The target was an HTH marR-type domain-containing protein from Acinetobacter, with the sequence: MRCARMFSDEVNTILLPYQLNYSLWQVMFVIQEKQGCTSIEIAEYLNVSKPSIAKRTQILAQLNIVSQVQTEDRRQKKLVLSPSGQKMYLQCAAEIDQFEQQLIQHLNQQEILRSVQVLHQISNALEASKAGTNHE

The starting design was an antibody Fv, numbered sequentially along each chain: VH: EVQLVQSGAEVKKPGESLKISCKGSGYTSLVLIIGWVRQMPGKGLEWMGDIVVDKSIAYYSEKFKVQVTISADKSISTAYLQWSSLKASDTAMYYCARLPPSLGPSLAYWGQGTLVTVSS VL: DIVMTQTPLSLSVTPGQPASISCRSSQSLDVEGFGSRLHWYLQKPGQSPQLLIYEASKRFEGVPDRFSGSGSGTDFTLKISRVEAEDVGVYYCMQTLTEQYTFGQGTKVEIK

Every structure and binding outcome described here was predicted by computation rather than measured.

The first trial combined heavy-chain Leu30Arg with light-chain Val31His. The leucine, in CDR-H1, lay against target Ala94, Glu95 and Gln98, and the valine, in CDR-L1, against target Gln62 and Leu63. The pair was computed to be strongly unfavorable, and the starting design was kept. The variant could not be placed reliably on the target. Larger, polar side chains may have fitted these helical surfaces poorly, but neither swap could be blamed alone.

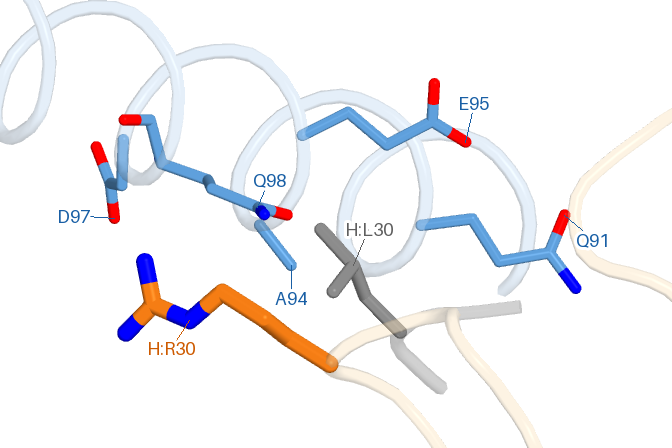
Heavy-chain Leu30Arg, with the old side chain in gray, the new one in orange and target residues including Ala94, Glu95 and Gln98 in blue. Here and below, any dashes link polar atoms that lie close in one sampled model; the text follows the consensus of the predictions, so the two can differ.

The second trial made heavy-chain Ser29Arg and light-chain Phe34Arg. The serine only grazed target Gln91, while the phenylalanine rested on target Gln19 and Leu63. Predicted binding was essentially unchanged, and neither swap was retained. Heavy-chain Arg29 found no lasting partner. Light-chain Arg34 preserved the packing and hydrogen-bonded to target Gln19 and the Tyr18 backbone, suggesting that its long side chain could stand in for the ring.

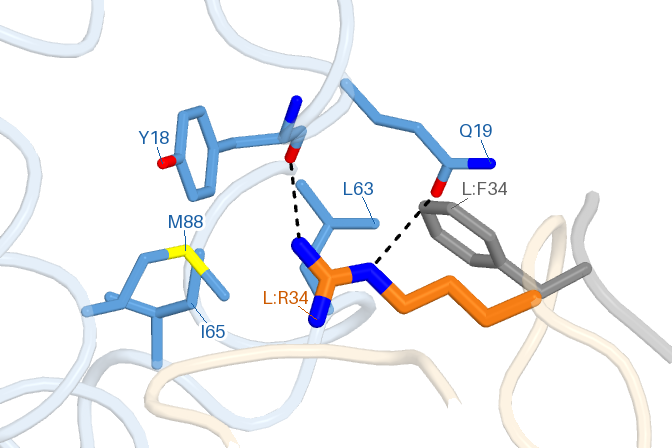
Light-chain Phe34Arg beside target Tyr18, Gln19 and Leu63.

Next came heavy-chain Val31Phe and light-chain Glu99Ser. The valine touched target Gln91 and bonded to it through its own backbone; the glutamate, in CDR-L3, met target Pro83 and hydrogen-bonded to the Ser84 backbone. The modelled interface deteriorated sharply, and the pair was dropped. With no dependable binding orientation to inspect, crowding by the ring and the short reach of serine both remained possible causes.

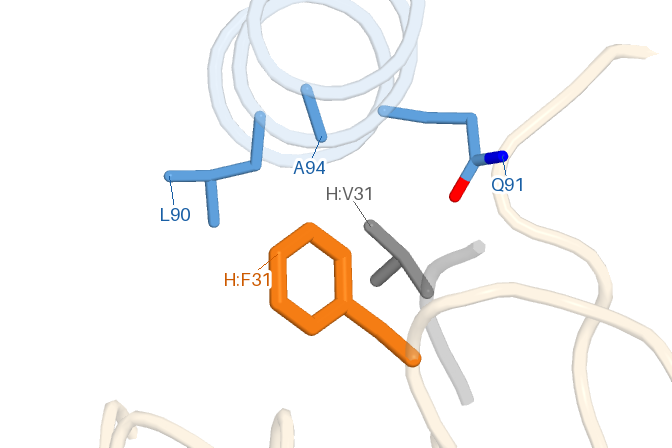
Heavy-chain Val31Phe with target Leu90, Gln91 and Ala94.

The fourth trial introduced light-chain Gly35Ala and Glu99Asp. The glycine had no regular contact, and the glutamate sat against target Pro83 and Ser84. The pair was computed to be favorable and became the best design so far. Light-chain Asp99 kept the glutamate's contacts and added hydrogen bonds to target Asn64 and Ser84, while the alanine stayed clear of the target. The shorter acid probably placed its carboxylate better among these polar groups, although alanine may also have steadied its loop.

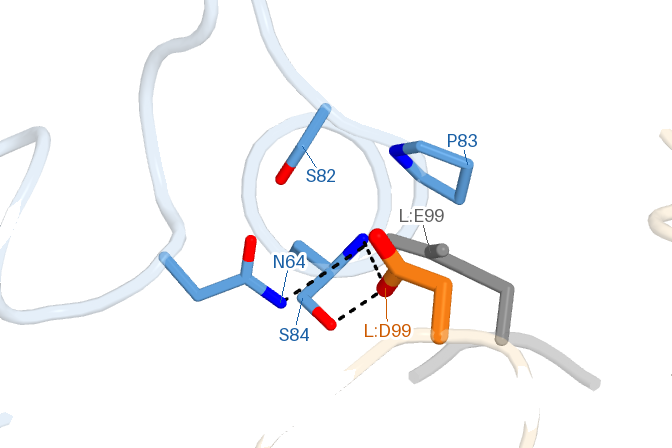
Light-chain Glu99Asp among target Asn64, Ser82, Pro83 and Ser84.

On that background, heavy-chain Pro100Leu was paired with light-chain Leu97Phe. The proline, in CDR-H3, had no stable target contact, and the leucine's backbone hydrogen-bonded to target Asn64. The modelled interface improved greatly, and both swaps were carried forward. Contacts at the two positions were unchanged and did not explain the gain. Elsewhere, heavy-chain Ser29 bonded to target Gln91, heavy-chain Leu99 reached target Lys87 and light-chain Phe34 reached target Ile59, while some packing on target Glu95 and Gln19 was lost. The loops may therefore have settled differently.

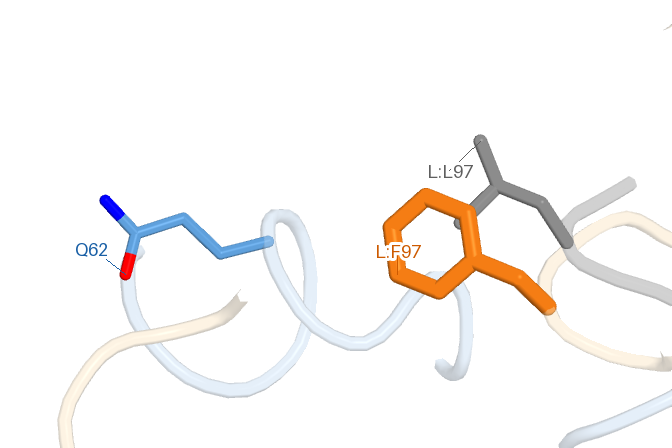
Light-chain Leu97Phe near target Gln62.

The sixth trial tested heavy-chain Ser102Phe and light-chain Arg37Lys. The serine lay against target Tyr18, and the arginine donated a hydrogen bond to the backbone of target Leu63. The result was computed to be unfavorable and was set aside. Phenylalanine still met Tyr18, but lysine lost the bond and merely brushed target Gln19. Positive charge alone apparently could not replace the reach and geometry of arginine, though the heavy-chain swap may have contributed.

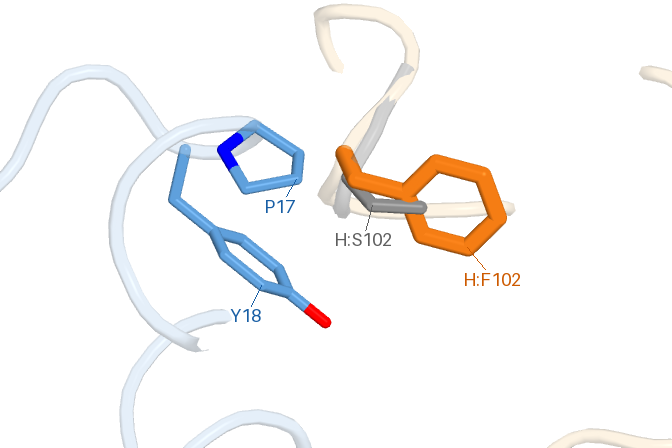
Heavy-chain Ser102Phe beside target Pro17 and Tyr18.

The seventh trial made heavy-chain Pro105Leu and light-chain Phe97Met. This CDR-H3 proline had no persistent contact, and the phenylalanine bonded through its backbone to target Asn64. The modelled interface improved, giving a new best design so far. Methionine kept the backbone bond, while heavy-chain Leu105 now packed against target Ser84 and Met88. Light-chain Arg37 also reached Met88, and heavy-chain Pro101 reached target Lys87. Covering the nonpolar target methionine was a plausible source of the gain, although the swaps were not tested separately.

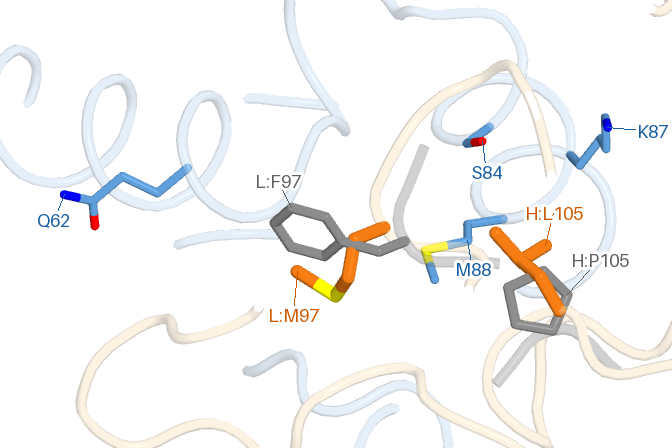
Light-chain Phe97Met and heavy-chain Pro105Leu with target Gln62, Ser84, Lys87 and Met88.

Light-chain Phe34Ser and Arg37Asn followed. The ring covered target Gln19, Ile59 and Leu63, and the arginine engaged the target's Leu63 backbone and Met88. These swaps were computed to be unfavorable and were discarded. Serine only skimmed the surface, asparagine made no steady contact, and light-chain Glu55 lost its hold on target Gln19. Both replacements were probably too short to span the gap.

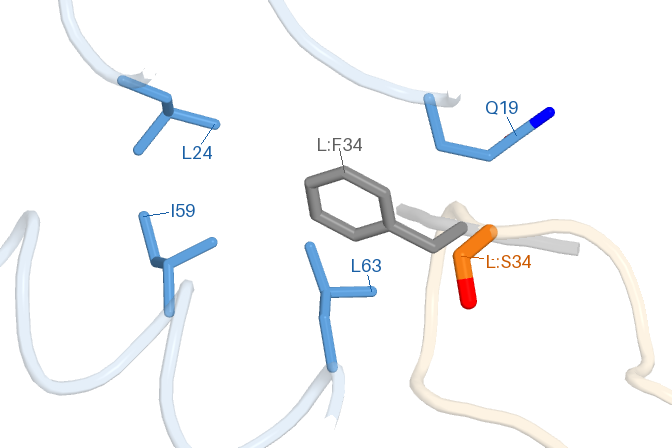
Light-chain Phe34Ser with target Gln19, Leu24, Ile59 and Leu63.

The ninth trial joined heavy-chain Pro101Ile to light-chain Gly33Val. The proline nestled among target Tyr18, Lys87, Met88 and Gln91, whereas the glycine had no consistent partner. The modelled interface deteriorated severely, so neither swap was kept. Isoleucine touched the same residues, and valine gained none, but heavy-chain Leu105 lost target Ser84 and Met88, and heavy-chain Asp50 no longer packed against target Lys87. A branched side chain at either position may have distorted its loop and displaced other residues.

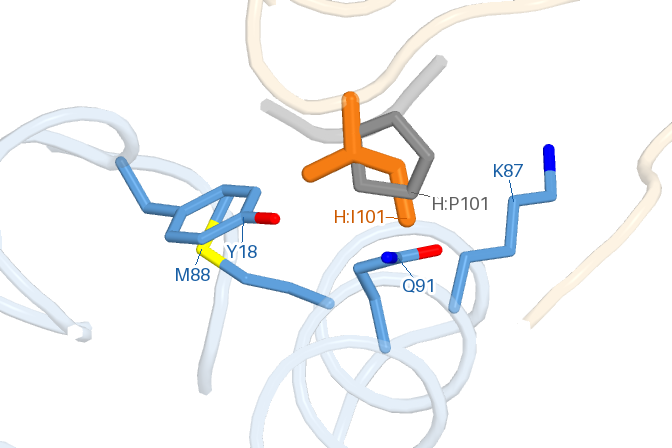
Heavy-chain Pro101Ile among target Tyr18, Lys87, Met88 and Gln91.

In the tenth trial, heavy-chain Leu30Thr and Ser102Pro replaced a leucine lying on target Ala94 and Gln98 and a serine touching target Tyr18. The pair was computed to be roughly neutral and was not adopted. Threonine scarcely reached Ala94, while proline kept Tyr18 and added target Gln91. A loss and a gain may have cancelled, or neither contact mattered much.

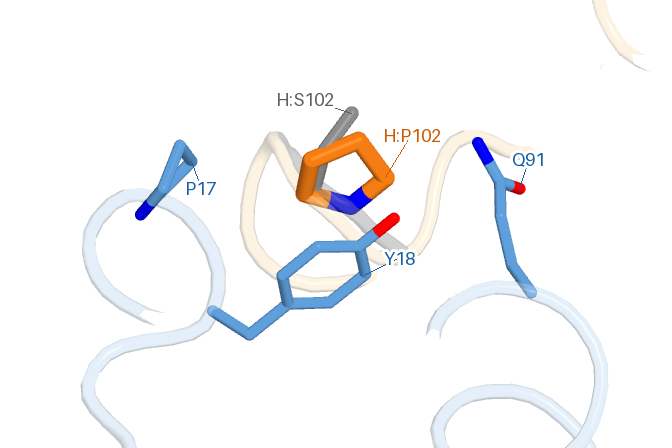
Heavy-chain Ser102Pro near target Pro17, Tyr18 and Gln91.

The eleventh trial combined heavy-chain Asp50Asn with light-chain Thr98Gln. The aspartate, in CDR-H2, formed a salt bridge with target Lys87, and the threonine lightly touched target Asn64 and Ser84. Computed to be highly unfavorable, the variant was dropped. No trustworthy arrangement of the complex emerged. Because asparagine resembles aspartate in size but lacks its charge, loss of the salt bridge was the likeliest cause, though crowding by glutamine could not be excluded.

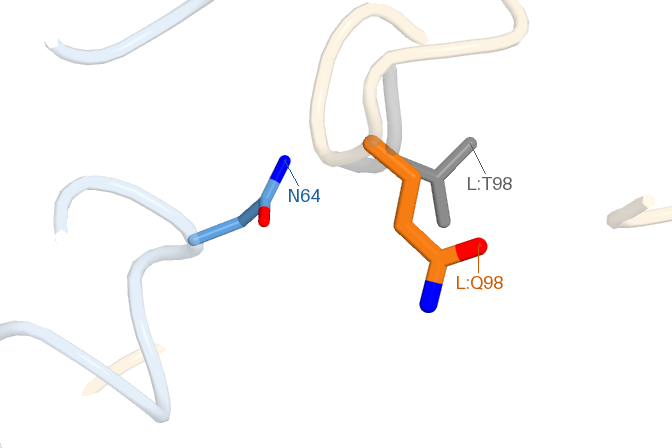
Light-chain Thr98Gln, laid onto the earlier design's pose, beside target Asn64.

Heavy-chain Tyr59Leu was then tried with light-chain Arg37Ile. The CDR-H2 tyrosine lay across target Pro83, Gln86 and Lys87 and hydrogen-bonded to Gln86; the arginine held the target's Leu63 backbone and touched Met88. The modelled interface deteriorated, and the best design so far stood. Leucine retained only Pro83, and isoleucine just grazed target Gln19. These nonpolar side chains could not supply the old hydrogen bonds, which together with their shorter reach probably explained the decline.

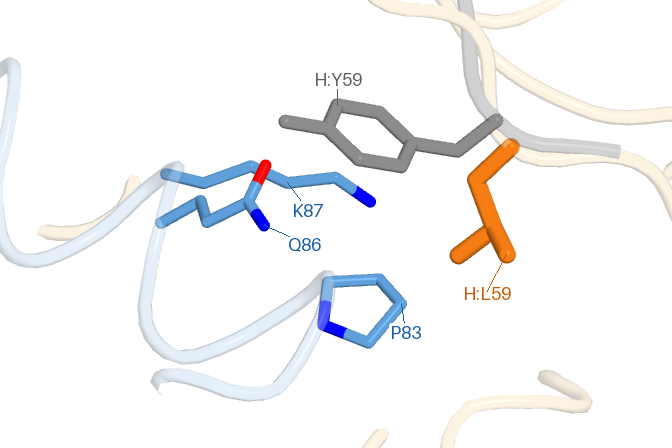
Heavy-chain Tyr59Leu with target Pro83, Gln86 and Lys87.

The thirteenth trial made heavy-chain Lys55Leu and light-chain Ala35His. The lysine leaned on target Leu90, and the alanine's backbone by now hydrogen-bonded to target Gln19. The modelled interface held level, and the swaps were not retained. Both interactions survived, with histidine adding some packing against Gln19. Leucine presumably did the work of the lysine's hydrocarbon stem, and the backbone bond seemed to need no particular side chain.

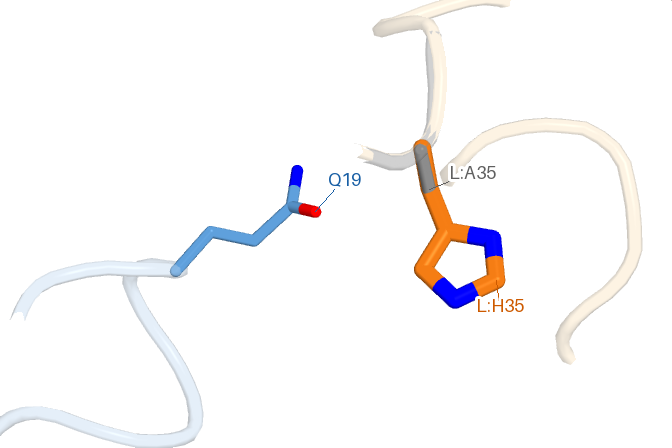
Light-chain Ala35His beside target Gln19.

The fourteenth trial paired heavy-chain Pro101Gly with light-chain Ala35Leu, replacing the proline amid target Tyr18, Lys87, Met88 and Gln91 and the alanine bonded to target Gln19. Predicted binding hardly moved, leaving the best design so far in place. Leucine kept the backbone bond. Glycine gave up the proline's packing but bonded through its backbone to target Gln91, as did heavy-chain Val31. These bonds may have offset the losses, which included the bond from heavy-chain Tyr59 to target Gln86.

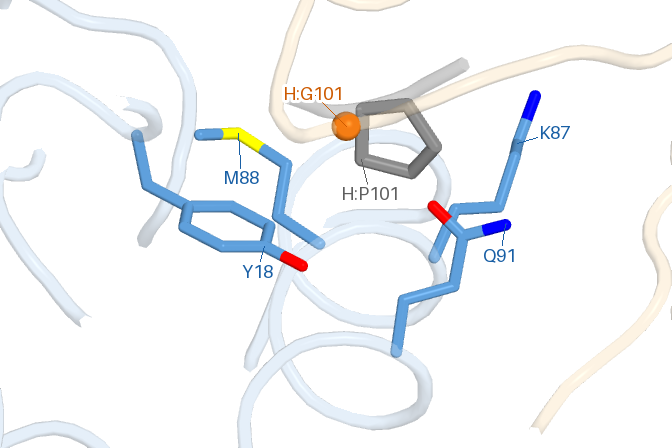
Heavy-chain Pro101Gly with target Tyr18, Lys87, Met88 and Gln91.

The fifteenth trial tested light-chain Ala35His and Met97His, where the old residues made backbone hydrogen bonds to target Gln19 and Asn64, respectively. The computed effect was about neutral, and the pair was not taken up. Light-chain His35 kept its bond and again packed against Gln19, whereas light-chain His97 only brushed target Gln62 and Asn64, and heavy-chain Leu105 lost target Met88. The added packing may have balanced modest losses.

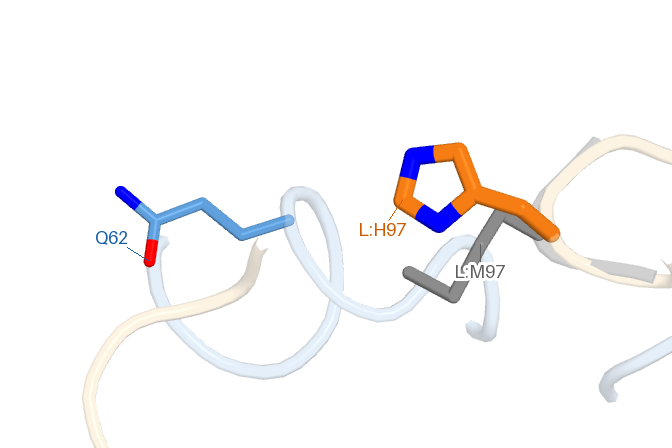
Light-chain Met97His near target Gln62.

The best design overall was thus that of the seventh trial, carrying heavy-chain Pro100Leu and Pro105Leu and light-chain Gly35Ala, Leu97Met and Glu99Asp. Its interface was predicted with confidence and computed to be far more favorable than the starting one. Its sequence was: VH: EVQLVQSGAEVKKPGESLKISCKGSGYTSLVLIIGWVRQMPGKGLEWMGDIVVDKSIAYYSEKFKVQVTISADKSISTAYLQWSSLKASDTAMYYCARLLPSLGLSLAYWGQGTLVTVSS VL: DIVMTQTPLSLSVTPGQPASISCRSSQSLDVEGFASRLHWYLQKPGQSPQLLIYEASKRFEGVPDRFSGSGSGTDFTLKISRVEAEDVGVYYCMQTMTDQYTFGQGTKVEIK

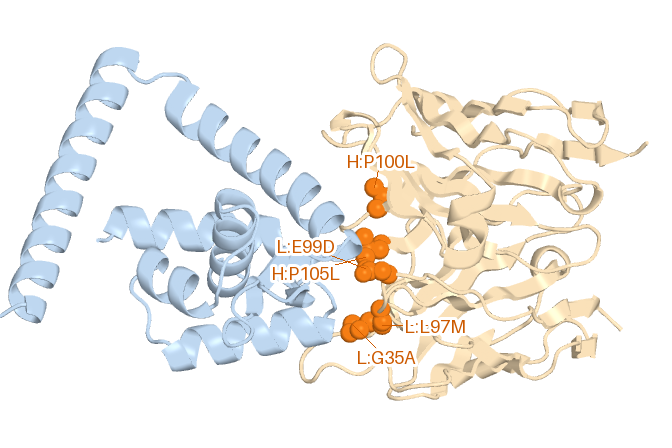
The final complex, with the target in pale blue, the binder in pale orange and side chains that differ from the start as orange spheres.

Taken together, the predictions favored a binder that gripped the target helix around Lys87 and Met88, with an acid at heavy-chain position 50, tyrosine at heavy-chain 59 and a nonpolar leucine at heavy-chain 105. On the light chain, they favored a short acid at 99 for target Asn64 and Ser84, arginine at 37 for the target Leu63 backbone, and a side chain at 34 large enough to cover target Gln19 and Leu63. Heavy-chain Leu100 accompanied the largest gain without steadily touching the target, while heavy-chain 55 and light-chain 35 and 97 accepted varied residues. Because all swaps came in pairs, these assignments remained inferences. The predictions disfavored variants that neutralized the partner of target Lys87, replaced light-chain Arg37, or put larger side chains at heavy-chain 30, 31 and 101 or light-chain 31 and 33.